# A nanobody against an Asgard ferredoxin-type protein

The starting design was a nanobody (VHH) set against the strands, loops and a helix of a 4Fe-4S ferredoxin-type domain-containing protein from the Asgard group. Every structure and binding effect described here was a computational prediction, and none was measured.

Target sequence: MRVNSENYTVTKTAKAIIVDPKLCKGCHICISVCPHGVLKKSEVVDNRGFFLPKIVDIEACKLCKLCELECPDFAISVAEIED

Starting design: EVQLVESGGGLVQPGGSLRLSCAASGRISVIIKEAWYRQAPGKGRELVAGIIDSGLIRYADSVKGRFTISRDNAKNTLYLQMNSLRPEDTAVYYCAAYVVLRTGPSSPNPTVEEYWGQGTLVTVSS

In silico complex, binder last:
Amino acid sequence: MRVNSENYTVTKTAKAIIVDPKLCKGCHICISVCPHGVLKKSEVVDNRGFFLPKIVDIEACKLCKLCELECPDFAISVAEIED
Amino acid sequence: EVQLVESGGGLVQPGGSLRLSCAASGRISVIIKEAWYRQAPGKGRELVAGIIDSGLIRYADSVKGRFTISRDNAKNTLYLQMNSLRPEDTAVYYCAAYVVLRTGPSSPNPTVEEYWGQGTLVTVSS
């Protein structure tokens, strides 16, 4: 007999957010426009001198895509993956 | 794995046109972002044009009005139409894709992998 959580806990959606470190300049507009607290300023500076946004609560993301729409540098992107 | 293969580069005179293609193959689930970058001799790699899953498009200021990025989803191919080419557009052009990978049925935090093609040389010279 197989009792497998996959039959009862199948992931209905997956959410991904990327912040491209080649493009992001740390303006933090994405943090400001996110109404759900998904993003915060990193406490560690990158090698270009910027504090990049970091994802701190992906589960709070509602896929509104305001962060990607408002990013002036084309650095943040959001996707949903369906099974 | 995902493979990207660029094509369409070559030698062209100033004012000419080229269309670059980037064919994606392999196990592809979702591409969150695709882009063309270029690298001229002695320079860093720079973004030329990008397109994300939602359809949002961005161009470098130096190519706006001359280059057009597009995607054929049926062929899994990214294009860059380059018009009014100038000698300063001479570079190796690379396509890049950011693919979201879901490696298990229960993971709420998929991984993102960055794939690059081998590059295709564009030379604009009289």
């Amino acid at each position: 007999m197989r009792v497998n959580s996959e039959n009862y806990t199948v992931t209905k959606t997956a959410k991904a957010i990327i912040v491209d470190p080649k493009l992001c300049k740390g303006c933090h507009i994405c943090i400001s426009v996110c109404p759900h607290g998904v993003l915060k300023k990193s406490e560690v500076v990158d090698n270009r001198g910027f504090f990049l946004p970091k994802i701190v609560d992906i589960e709070a993301c509602k896929l509104c895509k305001l962060c990607e729409l408002e990013c002036p540098d084309f650095a943040i992107s959001v996707a949903e993956i369906e099974d | 794995e995902v493979q990207l293969v660029e094509s369409g580069g070559g030698l062209v005179q100033p004012g000419g046109s080229l269309r670059l293609s980037c064919a994606a193959s392999g196990r592809i689930s979702v591409i969150i972002k695709e882009a063309w970058y270029r690298q001229a001799p002695g320079k860093g790699r720079e973004l030329v044009a990008g397109i994300i899953d939602s359809g949002l498009i961005r161009y470098a200021d130096s190519v706006k009005g001359r280059f057009t990025i597009s995607r054929d989803n049926a062929k899994n191919t990214l294009y860059l139409q380059m018009n009014s080419l100038r000698p300063e557009d001479t570079a190796v052009y690379y396509c890049a894709a950011y693919v979201v990978l879901r490696t298990g049925p229960s993971s709420p935090n998929p991984t993102v992998e960055e794939y690059w093609g081998q590059g295709t040389l564009v030379t604009v010279s009289s």

Numbering runs sequentially along each chain, without an antibody scheme. In the binder's CDR1, Ile32 lay against target Ile18, Ser77 and Ala79, while Lys33 formed a salt bridge with target Asp20 and a hydrogen bond to the backbone of target Phe74. CDR2 faced target Lys65, Glu68 and the loop from Pro72 to Phe74. CDR3 reached target Ile18, Asp20, Lys22, Ile81 and Asp83, and framework side chains leaned on target Lys22 and Leu23. This design was the first lead, and each mutant was built on and compared with the current lead.

## 1. G50Y

Binder Gly50, in CDR2, only grazed target Phe74. The predicted consequence of G50Y for complex formation was a large loss. The mutant could not be placed reliably, perhaps because an aromatic ring needed more room than the site offered.

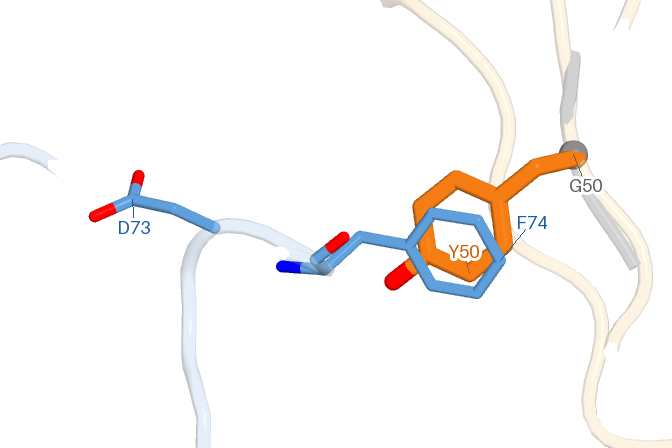
G50Y laid onto the earlier pose near target Asp73 and Phe74, with the old residue gray, the new side chain orange and target residues blue. The close-ups each come from a single predicted structure, whose polar contacts are dashed; the text goes by what most predictions agree on, which may be fewer bonds.

## 2. G50L

The same glycine beside target Phe74 became leucine. In silico, affinity declined relative to the current lead. Again no dependable pose emerged, suggesting that even a smaller, nonaromatic side chain obstructed the target loop.

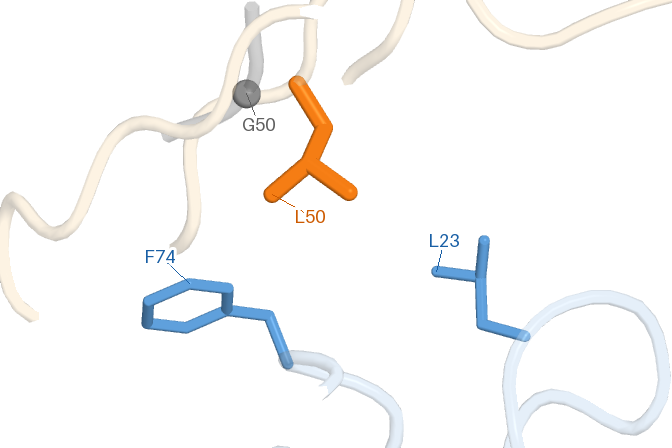
G50L with target Leu23 and Phe74.

## 3. R58W

Binder Arg58, in CDR2, hydrogen-bonded to the backbone of target Pro72 and rested on Asp73 and Phe74. R58W was expected to strengthen the complex, and this mutant became the current lead.

Tryptophan kept the backbone bond and the Phe74 contact. Binder Leu47 now reached Phe74 too, although binder Pro110 left target Ile81. The indole probably suited this loop by combining a hydrogen-bond donor with a broad, rigid nonpolar face.

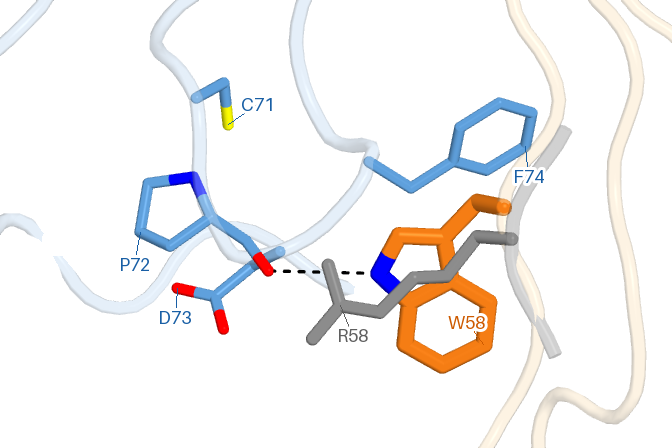
R58W with target Cys71, Pro72, Asp73 and Phe74.

## 4. W58F

Binder Trp58, which engaged the target's Pro72 backbone and Phe74, was replaced by phenylalanine. With W58F, the modelled association deteriorated sharply, and no trustworthy pose was found. Phenylalanine has no side-chain donor, so the missing hydrogen bond was a plausible cause.

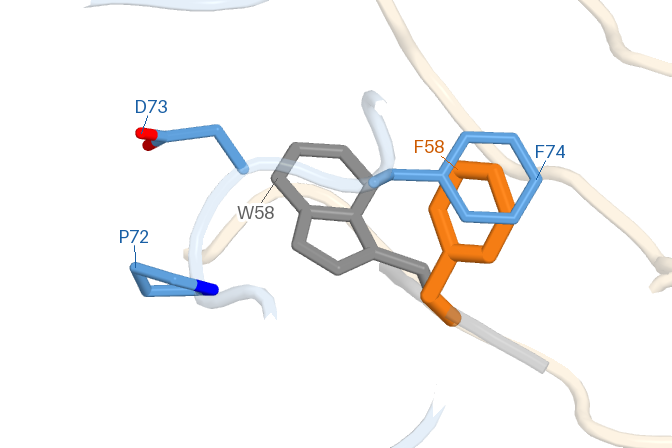
W58F laid onto the earlier pose, with target Pro72, Asp73 and Phe74.

## 5. S54K

Binder Ser54, in CDR2, touched target Lys65 and hydrogen-bonded to Glu68. S54K made little difference to predicted complex formation, so serine stayed. The pose shifted, and lysine found no lasting partner. Placing a positive charge near target Glu68 was thus not enough to produce a salt bridge.

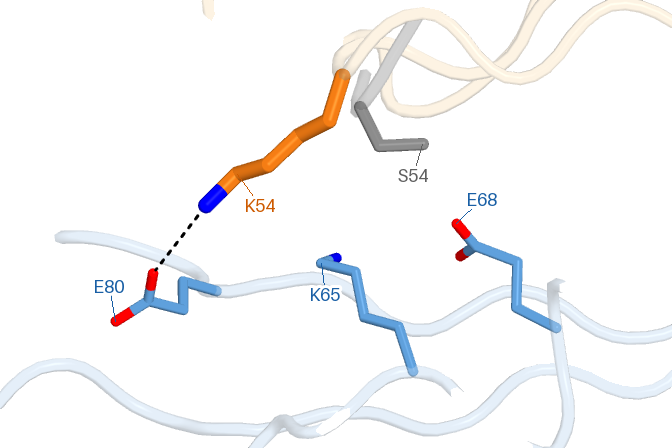
S54K with target Lys65, Glu68 and Glu80.

## 6. V30L

Binder Val30, in CDR1, sat against target Ile81. The V30L mutant's computed affinity improved over the current lead, and the mutation was carried forward with R58W.

Leucine only brushed target Ala79 and Glu80, while binder Pro110 returned to target Ile81. The benefit may have been indirect, since leucine's own contacts did not explain it.

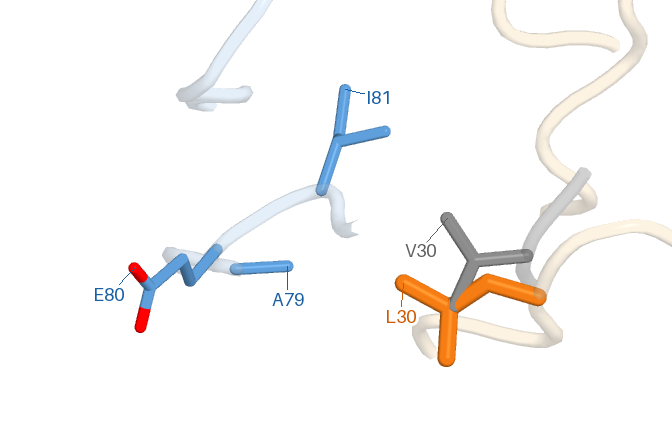
V30L with target Ala79, Glu80 and Ile81.

## 7. G50Y

Binder Gly50, still just touching target Phe74, was changed to tyrosine in the R58W+V30L background. G50Y was expected to weaken the complex greatly. The mutant had no reliable pose, so the two retained mutations had apparently opened no room for the ring.

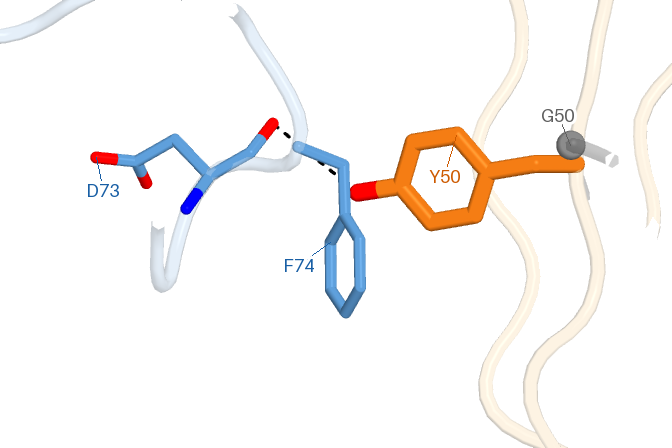
G50Y with target Asp73 and Phe74.

## 8. L56F

Binder Leu56, in CDR2, lay against Leu69 in a target helix. With L56F, the predicted association deteriorated. Phenylalanine kept that contact and also reached target Phe74, so lost packing was not the explanation. The rigid ring may simply have fitted less comfortably than leucine.

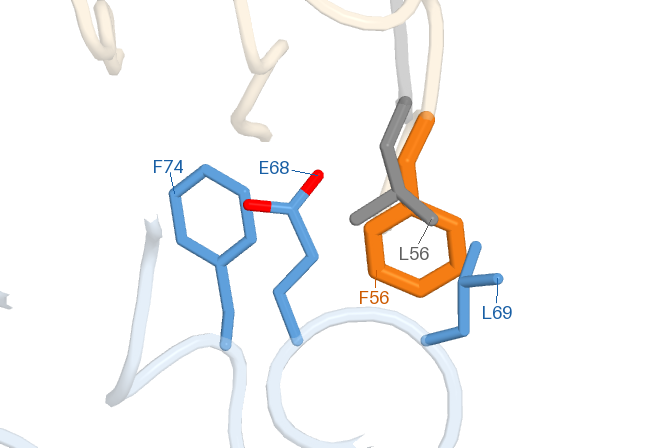
L56F with target Glu68, Leu69 and Phe74.

## 9. Y98M

Binder Tyr98, in CDR3, covered target Ile18 and Asp20 and hydrogen-bonded to the latter. Y98M had no clear consequence for modelled complex formation and was not retained.

Methionine touched only target Asp20, against which binder Lys33 now also packed. Binder Pro110 traded target Ile81 for Val10, and binder Thr111 met target Arg2. These adjustments may have offset the lost hydrogen bond.

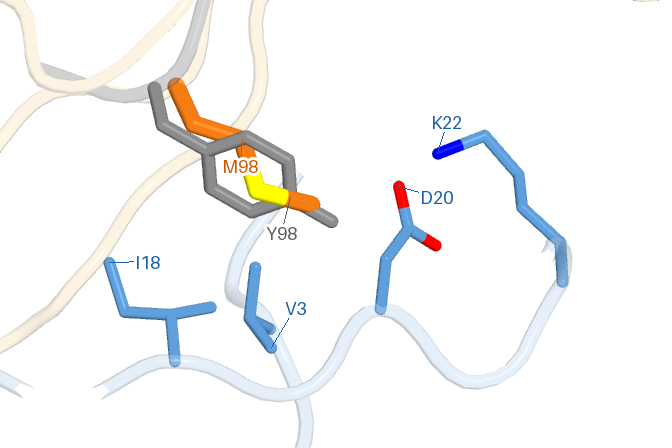
Y98M with target Val3, Ile18, Asp20 and Lys22.

## 10. E114Q

Binder Glu114, in CDR3, formed a salt bridge with target Lys22 but also lay near the like charge of target Asp20. In silico, the E114Q mutant's affinity fell far below that of the current lead.

The pose shifted, leaving glutamine just brushing target Leu23. Binder Lys33 swapped target Asp20 for Glu68 and gained hydrogen bonds to target Ile76 and Ser77, while binder Ile32 lost target Ile18 and Ala79. The bridge to Lys22 probably oriented the binder and outweighed the nearby repulsion.

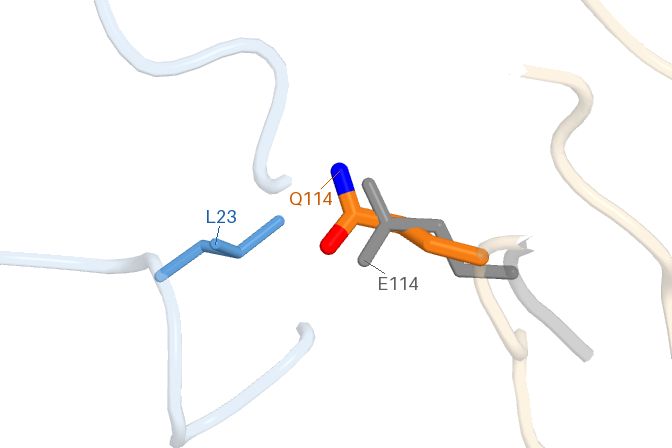
E114Q with target Leu23, the old binder laid onto the new pose.

## 11. E34M

Binder Glu34, in CDR1, made only glancing contact with target Phe74. E34M was expected to weaken the complex.

Methionine touched Phe74 just as lightly. CDR3 gained contacts, but binder Lys33 lost its bridge to target Asp20, and binder Tyr37 and Tyr98 left target Lys22 and Ile18, respectively. Glutamate may have helped to position its neighbours.

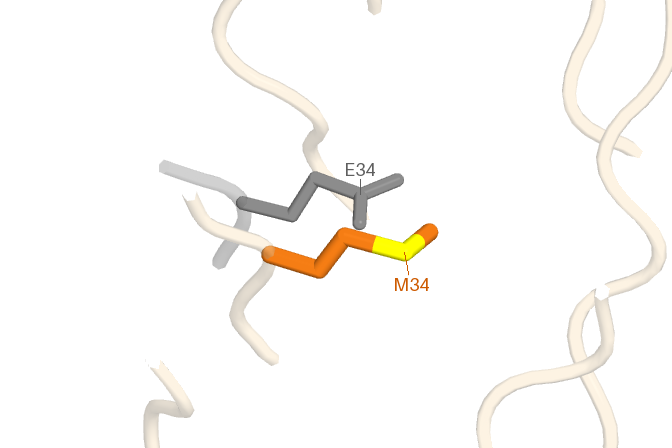
E34M, with no target residue close enough to be drawn.

## 12. Y98I

Binder Tyr98, the partner of target Ile18 and Asp20, was next changed to isoleucine. With Y98I, the predicted association seemed to hold, and the current lead was unchanged. Isoleucine merely skimmed both residues, and binder Pro110 reached target Val10. As with methionine, the tyrosine's hydrogen bond appeared dispensable.

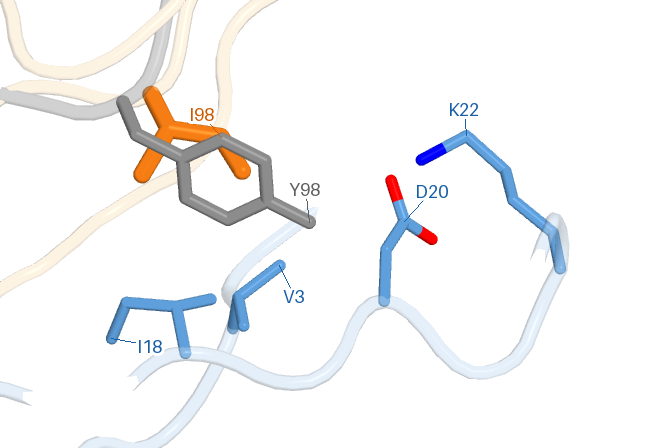
Y98I with target Val3, Ile18, Asp20 and Lys22.

## 13. W58K

Binder Trp58, bonded to the target's Pro72 backbone and resting on Phe74, became lysine. The computed consequence for complex formation was a loss.

Lysine preserved both interactions, and binder Tyr98 gained a hydrogen bond to target Lys22, but binder Leu47 lost target Phe74. Like arginine, lysine offered a donor without an aromatic face, whereas phenylalanine offered the reverse. The site seemed to prefer both together.

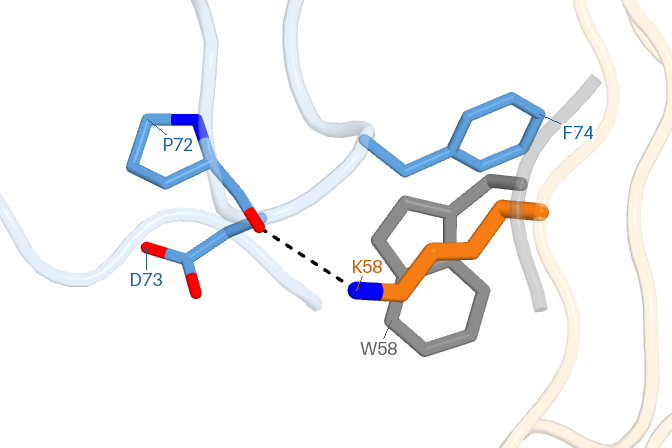
W58K with target Pro72, Asp73 and Phe74.

## 14. E34L

Binder Glu34, at the fringe of target Phe74, was replaced by leucine. The mutant's computed affinity declined relative to the current lead.

Leucine also scarcely met Phe74. Binder Pro110 gained target Ala16, but binder Ile32, Tyr37 and Ile52 lost target Ala79, Lys22 and Ser77, respectively. Both nonpolar replacements thus disturbed other contacts, consistent with a supporting role for glutamate.

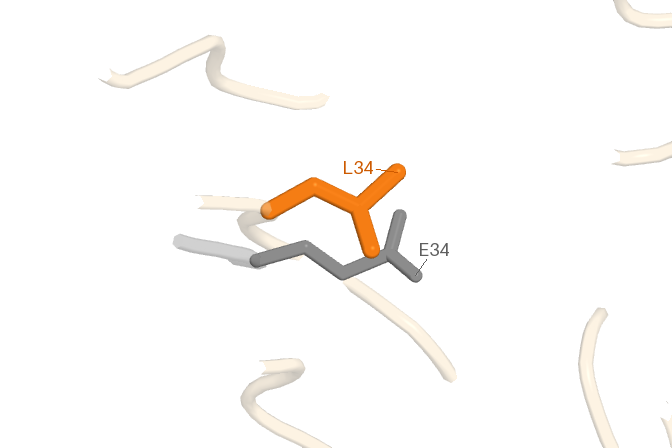
E34L, with no target residue near enough to show.

## 15. Y98F

This mutation removed the hydroxyl from binder Tyr98, which contacted target Ile18 and hydrogen-bonded to Asp20. Y98F was expected to weaken the complex.

The pose moved, phenylalanine hardly reached Asp20, and binder Ile32, Tyr37 and Ile52 lost the same contacts as with E34L. The missing hydroxyl alone could not explain this, because methionine and isoleucine were tolerated. Perhaps a rigid ring fitted here only when a hydrogen bond anchored it.

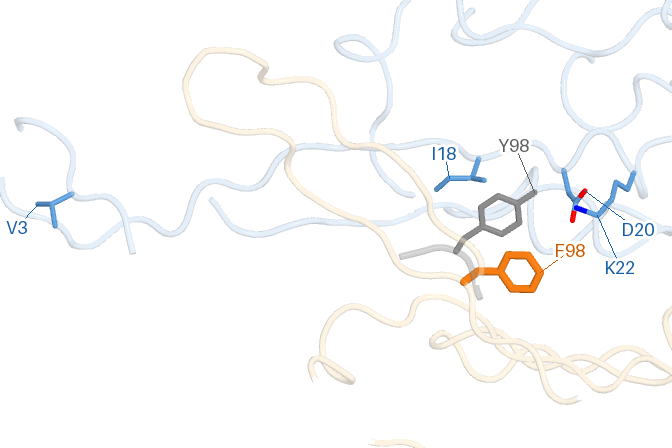
Y98F with target Val3, Ile18, Asp20 and Lys22.

## 16. I52Q

Binder Ile52, in CDR2, nestled against target Glu68, Phe74 and Ser77. With I52Q, the modelled association improved, and this mutant became the current lead.

Glutamine kept that packing and added hydrogen bonds to target Ser77 and the backbone of Ile76. Binder Ile32 settled onto target Ser77 and Val78, and binder Lys33 onto target Asp20, although binder Tyr37 and Trp116 left target Lys22 and binder Tyr98 no longer lay against Asp20. The amide probably satisfied polar groups on the target strand that isoleucine could only cover.

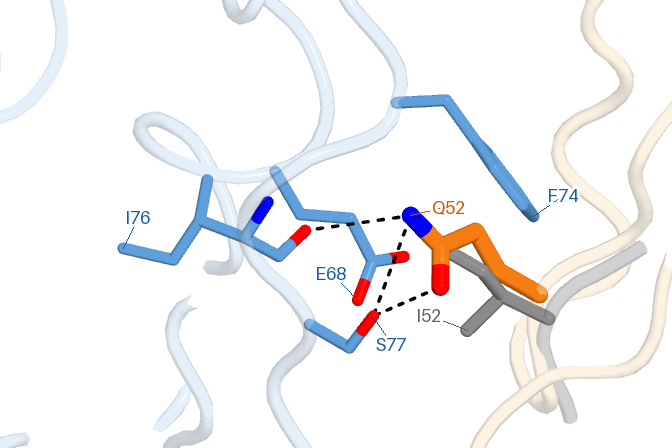
I52Q with target Glu68, Phe74, Ile76 and Ser77.

## 17. S54T

Binder Ser54 still touched target Lys65 and hydrogen-bonded to Glu68. The predicted consequence of S54T for complex formation was a large loss.

Threonine kept both contacts, and binder Val100 gained target Ile18, but the packing that binder Ile32 and Lys33 had just acquired disappeared. Since lysine had been tolerated in an earlier background, branching close to the backbone was a likelier cause than size alone. The contacts did not fully explain so large an effect.

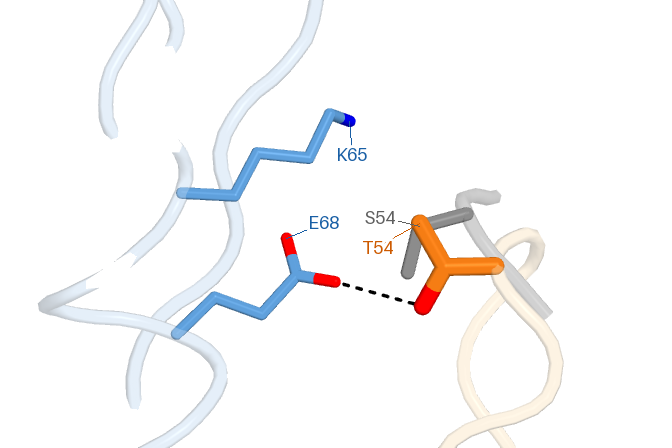
S54T with target Lys65 and Glu68.

## The final design and what the target wants

The best design carried V30L+I52Q+R58W. It was predicted to bind far better than the start, with moderate confidence in the modelled interface.

Final design: EVQLVESGGGLVQPGGSLRLSCAASGRISLIIKEAWYRQAPGKGRELVAGIQDSGLIWYADSVKGRFTISRDNAKNTLYLQMNSLRPEDTAVYYCAAYVVLRTGPSSPNPTVEEYWGQGTLVTVSS

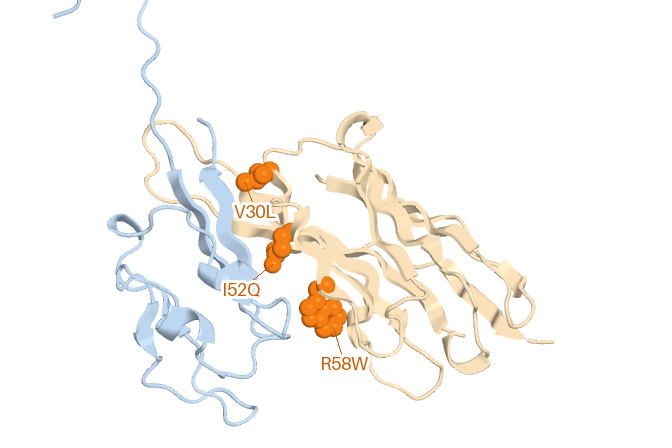
The whole final complex, with the target pale blue, the binder pale orange and the side chains that differ from the start as orange spheres.

The predictions favored a binder that surrounded target Phe74 while hydrogen-bonding to the nearby backbone. On the binder, this meant an aromatic donor, tryptophan, at 58, an amide at 52, and a lysine at 33 that also paired with target Asp20. A negative charge at binder position 114 was favored opposite target Lys22. Nonpolar binder residues Ile32, Val100, Pro110 and Val112 covered the target strands around Ile18 and Ile81, though they, like Lys33, were never varied.

Elsewhere on the binder, the predictions preferred leucine at 30 and 56, glycine at 50 and glutamate at 34, while position 98 accepted tyrosine, methionine or isoleucine. They argued against bulk at 50, threonine at 54, nonpolar replacements at 34, neutralizing 114, and phenylalanine at 56, 58 or 98.